# Shaping a minibinder against an Actinomyces chemotaxis protein

A lone phenylalanine supplies the only aromatic ring in this binding site, a largely helical surface of a chemotaxis protein from Actinomyces. The rest is mostly aliphatic side chains, glutamines and small polar residues.

Target sequence: MSLADVLATVESIKQQIEDQLSQIASFKTKTEDSITLVTSELEGDNAGHEQRMLAALSQALDSLGGAESALNASADGCQQVIDL

Starting minibinder, 93 residues: DNNDAAGGYMYIPAIALEKLGEDVYEVSVRHLALNKATDAESELSAKRAIVRVDEAEKTAEVEFEDGDVKRFKAKSAAEAKKAAVLTALGRFL

All structures and binding effects described here are predicted by computation, not measured.

Initially, the binder's first strand lays M10, P13, I15 and L17 along the target, while its helix meets target L3, V6, L7, V81 and L84. Each design alters the reference, meaning the best design so far, and is compared with it.

## 1. E41V

Binder E41, on the third strand, has no lasting contact with the target. Valine here is expected to help, and this design becomes the reference. V41 rests against target A67, and binder I15 gains a backbone hydrogen bond to target S74. A small nonpolar side chain probably suits alanine's methyl group better than a carboxylate does.

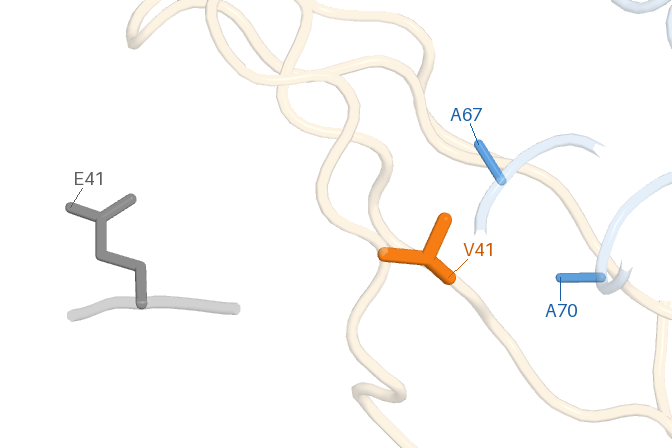
E41V near target A67 and A70, with the old binder overlaid on the new pose, the old side chain gray, the new orange and target residues blue. These views use one predicted model apiece and draw its polar contacts as dashes; the text counts only contacts that most of the models share.

## 2. D39F

On the same strand, binder D39 lies against target S63 and L64. The modelled interaction gets stronger, so the change is kept. F39 contacts target F27, A60 and L64. Its ring likely covers this hydrophobic patch without the cost of burying a charge.

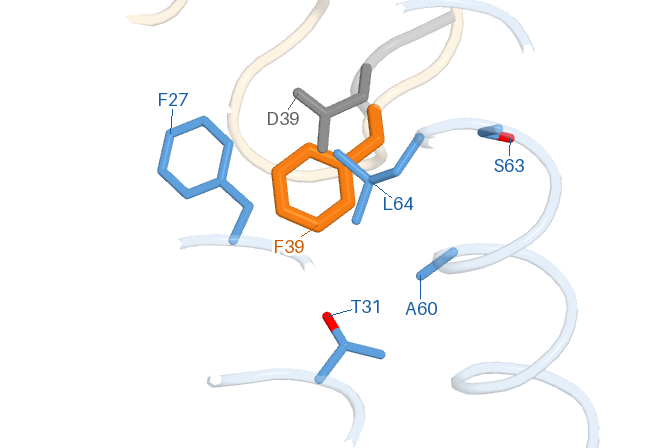
D39F among target F27, T31, A60, S63 and L64.

## 3. K82V

K82, in the binder's helix, leans on target L84. Predicted binding hardly moves, and lysine stays. Valine also touches L84, suggesting that either side chain offers enough hydrocarbon.

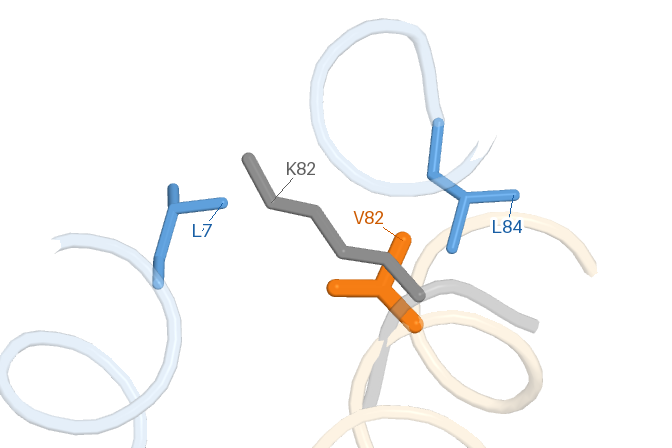
K82V with target L7 and L84.

## 4. A14K

Binder A14, on the first strand, grazes target S74. Lysine is expected to make little difference and is not adopted. It sits more fully against S74, but restraining such a flexible chain may offset the added contact.

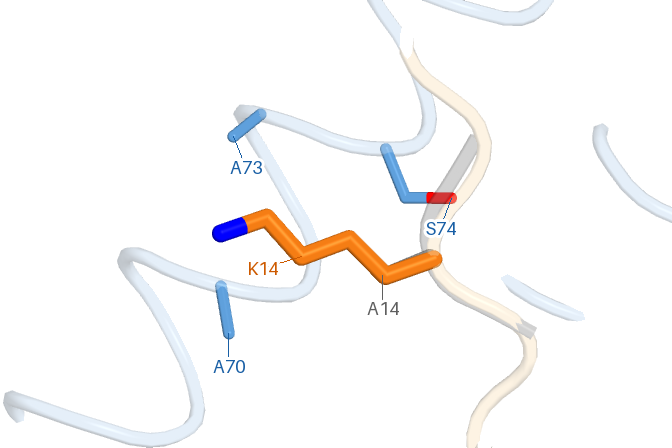
A14K beside target A70, A73 and S74.

## 5. D4E

Binder D4 occupies a loop and has no stable target partner. The modelled interaction is much the same, so the reference stands. Glutamate keeps the charge and likewise finds no partner.

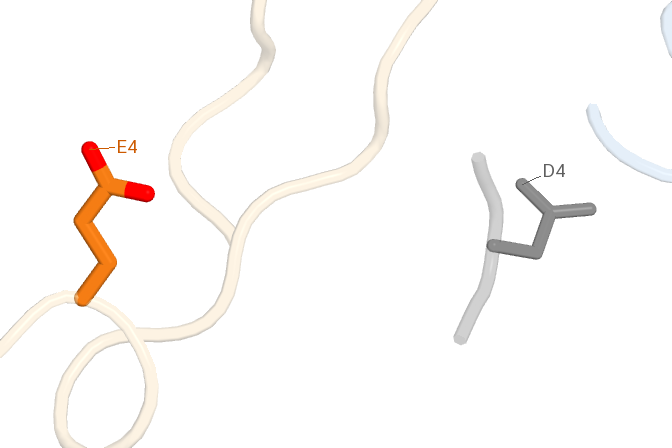
D4E, with the old binder overlaid on the new pose and no target residue near enough to draw.

## 6. Y11L/F39L/G90I

Binder Y11 makes backbone hydrogen bonds to target Q16 and Q20, F39 covers target F27, A60 and L64, and helix residue G90 skims target V6. Together the changes are expected to hurt badly, and all are dropped.

L11 preserves the backbone bonds, and I90 reaches target M1 and V6. L39 gains a backbone bond to target S63 but loses F27, while binder V41 leaves target A67. Losing the ring or crowding the helix could be responsible, but this design cannot separate them.

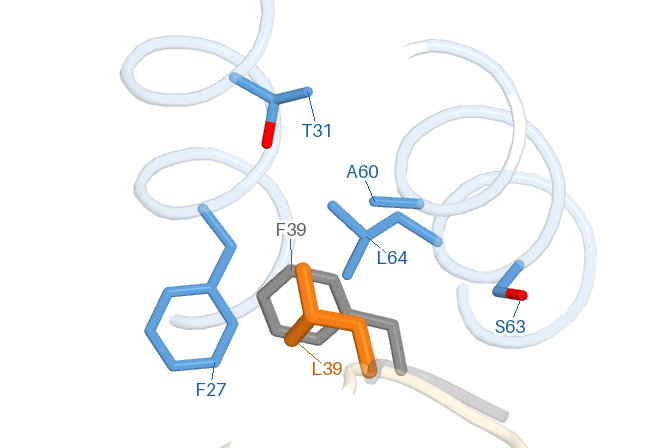
F39L among target F27, A60, S63 and L64.

## 7. I15Q/A40P/A83G

Binder I15 contacts target I13 and C78, with a backbone bond to S74. Binder A40 and A83 lightly brush target S63 and L3, respectively. The modelled interaction gets much weaker, and the reference holds.

Q15 touches target V10 but gives up the isoleucine's contacts, while P40 and G83 remain marginal. A polar amide probably fits this nonpolar spot poorly, though proline may also distort the strand and glycine loosen the helix.

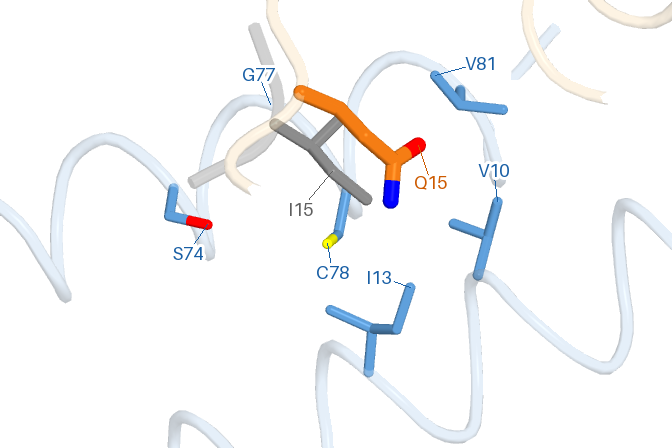
I15Q with target V10, I13, S74 and C78.

## 8. Y11F

Binder Y11 bonds to target Q16 and Q20 through its backbone. Removing its hydroxyl leaves predicted binding level, and tyrosine is retained. F11 makes the same bonds, which do not involve the side chain.

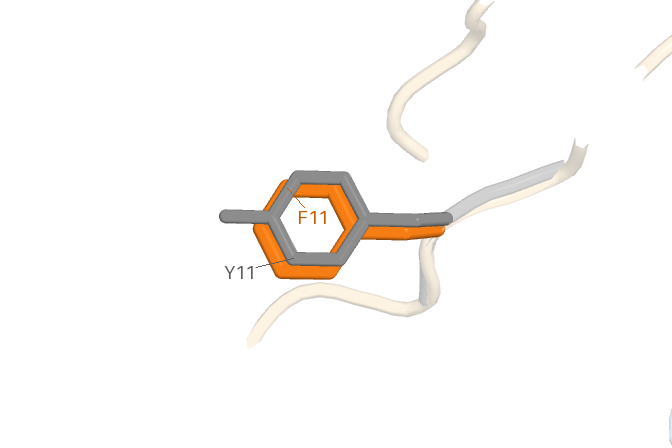
Y11F, with no target residue near enough to draw.

## 9. A40E/K82E/L89S

Binder A40 just reaches target S63, while binder K82 and L89 rest on target L84 and V81, respectively. A large loss in predicted binding rules this combination out.

E40 has no persistent contact, and E82 still meets L84. S89 loses V81 and only grazes target V6, and several first-strand contacts disappear. Removing leucine's hydrophobic bulk is a plausible cause, although the added negative charges could also repel this acidic target.

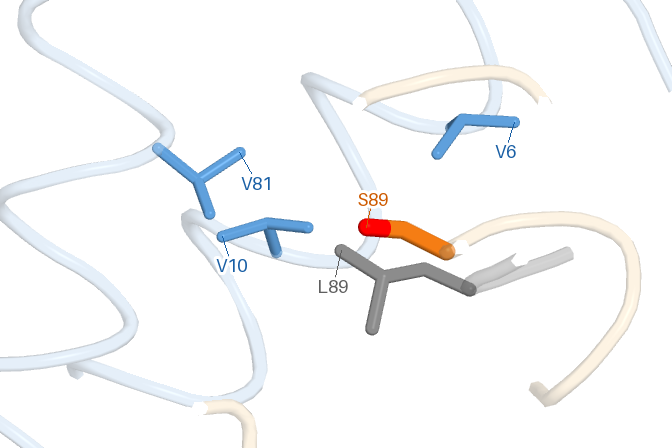
L89S near target V6, V10 and V81.

## 10. M10E

Binder M10 stretches across target Q20, Q23 and I24. The change is expected neither to help nor to hurt, so methionine remains. E10 stays against Q20 and hydrogen-bonds to target Q16, while binder K36 bonds to target Q20 and Q23. These polar gains may balance the lost packing and the backbone bonds lost at binder Y11 and P13.

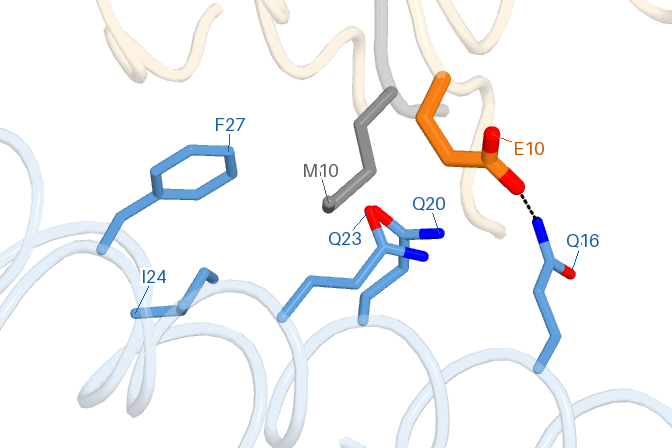
M10E beside target Q16, Q20, Q23 and I24.

## 11. A16R

Binder A16 makes glancing contact with target G77. With arginine, the modelled interaction stays about as strong, and the reference is unchanged. R16 lies against target A73 while binder V41 loses target A67, perhaps an even trade.

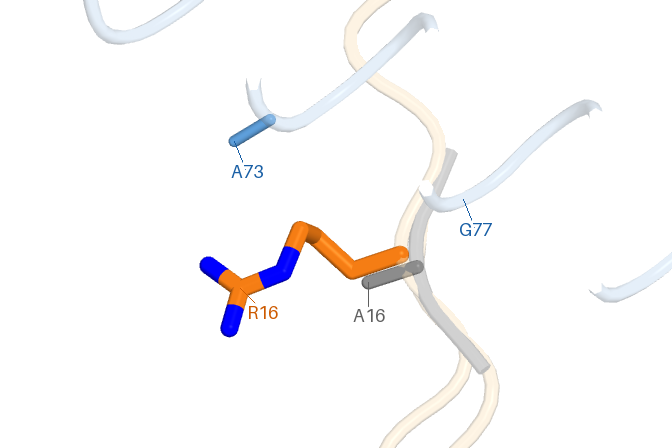
A16R near target A73 and G77.

## 12. I15L/L17I/V85I

Binder I15 sits against target I13 and C78, L17 against target Q80, V81 and L84, and V85 against target L84. These changes are expected to hurt and are not carried forward.

L15 exchanges target I13 for V10, and I17 keeps only V81. I85 still touches L84, but binder K81 no longer does. All the replacements are hydrophobic, so side-chain shape is the likely issue.

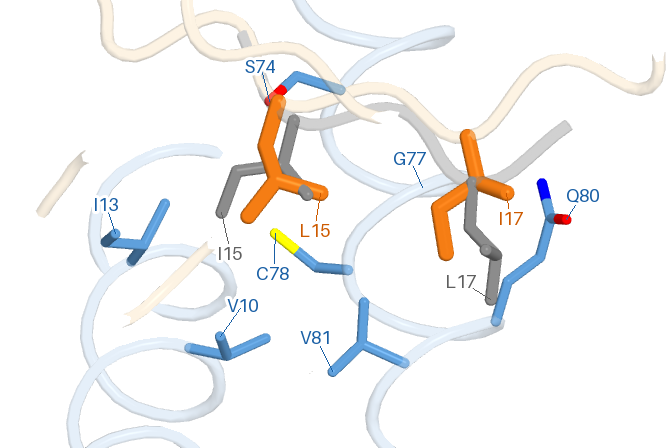
I15L and L17I with target V10, I13, C78, Q80 and V81.

## 13. L17I

Binder L17, which spans target Q80, V81 and L84, now changes alone. Predicted binding is essentially unaffected, and leucine stays. I17 keeps Q80 and V81 but loses L84. The previous decline therefore probably involves I15L, V85I or an effect of combining the changes.

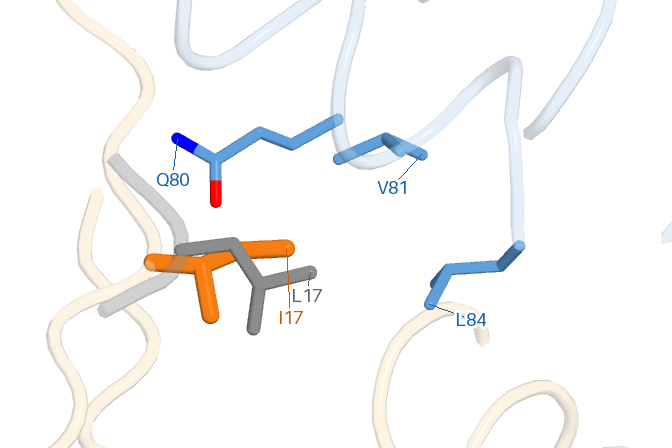
L17I beside target Q80, V81 and L84.

## 14. A83R

In the binder's helix, A83 scarcely reaches target L3. No real gain or loss is expected, so the reference stands. R83 settles against L3, but this peripheral contact seems to add little.

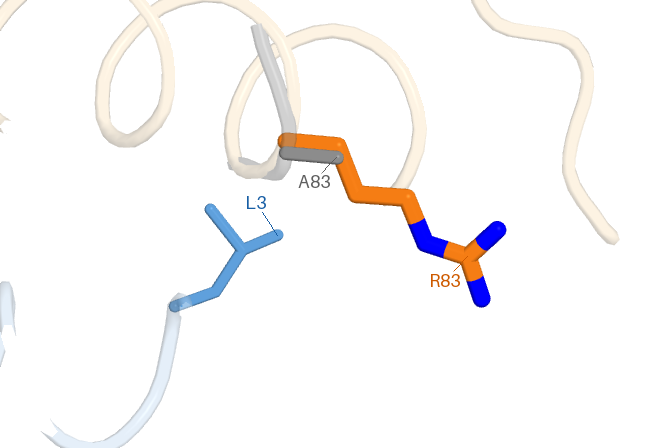
A83R next to target L3.

## 15. P13T/A14V/A74G

Binder P13 contacts target I13 and Q16 and makes a backbone bond to target S74, which binder A14 brushes. Binder A74, in a loop, has no regular partner. The modelled interaction strengthens, and all three changes enter the reference.

T13 keeps I13 and the backbone bond, V14 meets target A70 and S74, and G74 remains unengaged. Binder L34 gains target F27, although Y11 loses its bond to target Q16 and V41 leaves target A67. Threonine and valine are β-branched and may favor the strand's shape, but no single change can be credited.

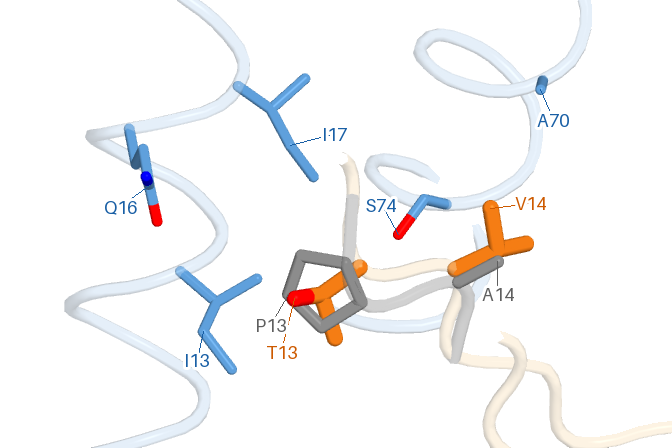
P13T and A14V with target I13, Q16, I17, A70 and S74.

## 16. G21A/F39H/S76T

Binder F39 now rests on target F27 and L64, while binder G21 and S76 lack consistent contacts. The modelled interaction holds roughly steady, and none of the changes is kept. A21 and T76 stay unengaged, H39 touches target F27, A60 and L64, and binder L34 gains target L64. Histidine's flat ring may stand in for phenylalanine's.

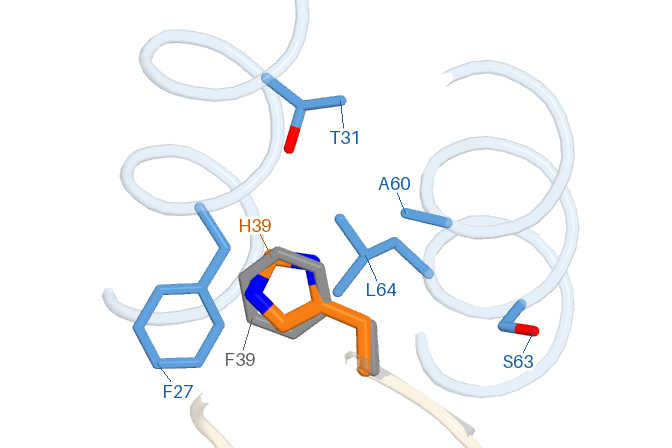
F39H among target F27, A60, S63 and L64.

## 17. D1G

D1, at the binder's N-terminus, has no sustained target contact. Glycine leaves predicted binding about where it was and is not adopted. It too makes no lasting contact, which likely explains the indifference.

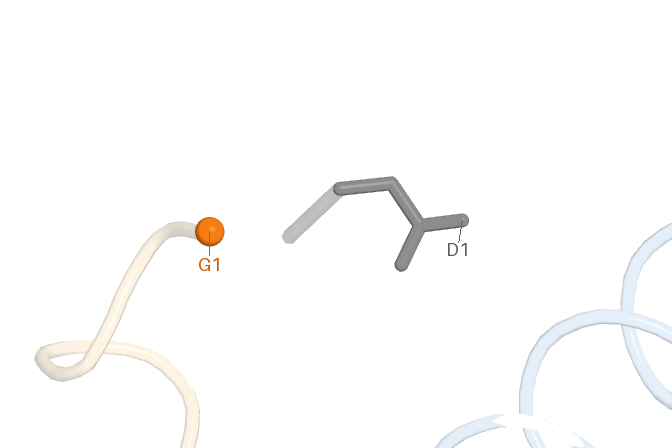
D1G, with the old binder overlaid on the new pose and no target residue near enough to draw.

## What this target wants from a binder

The best overall is design 15, which carries P13T/A14V/D39F/E41V/A74G and is predicted to bind far better than the start.

Final sequence: DNNDAAGGYMYITVIALEKLGEDVYEVSVRHLALNKATFAVSELSAKRAIVRVDEAEKTAEVEFEDGDVKRFKGKSAAEAKKAAVLTALGRFL

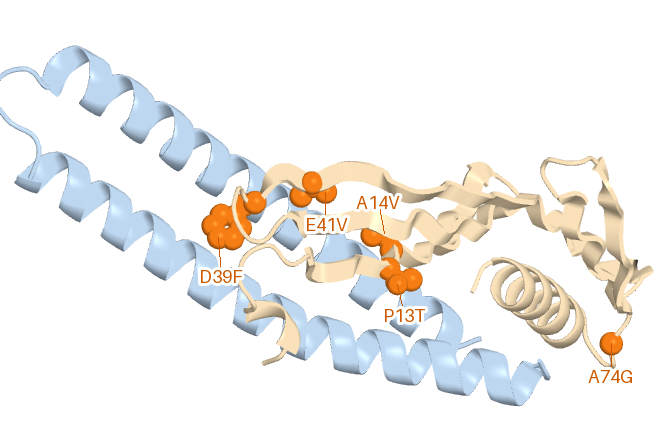
The final complex, with the target pale blue, the binder pale orange and side chains that differ from the start as orange spheres.

The predictions favor a first strand that makes backbone hydrogen bonds to target Q20 and S74, flanked by hydrophobic packing. Binder I15 sits among target V10, I13 and C78, while binder L17, V85, L86 and L89 cover the patch formed by target L3, V6, V81 and L84.

The clearest modelled gains come from an aromatic ring at binder position 39, facing target F27 and L64, and valine in place of glutamate at 41. The β-branched pair at 13 and 14 is favored as part of a combined change. Binder positions 1, 4, 10, 16, 82 and 83 tolerate the single changes tried, without predicted benefit.

The predictions argue against acidic residues at binder positions 39 and 41. More tentatively, since the evidence comes from combined changes, they disfavor polar residues at 15 and 89, leucine at 39, and reshaping 15, 17 and 85 together.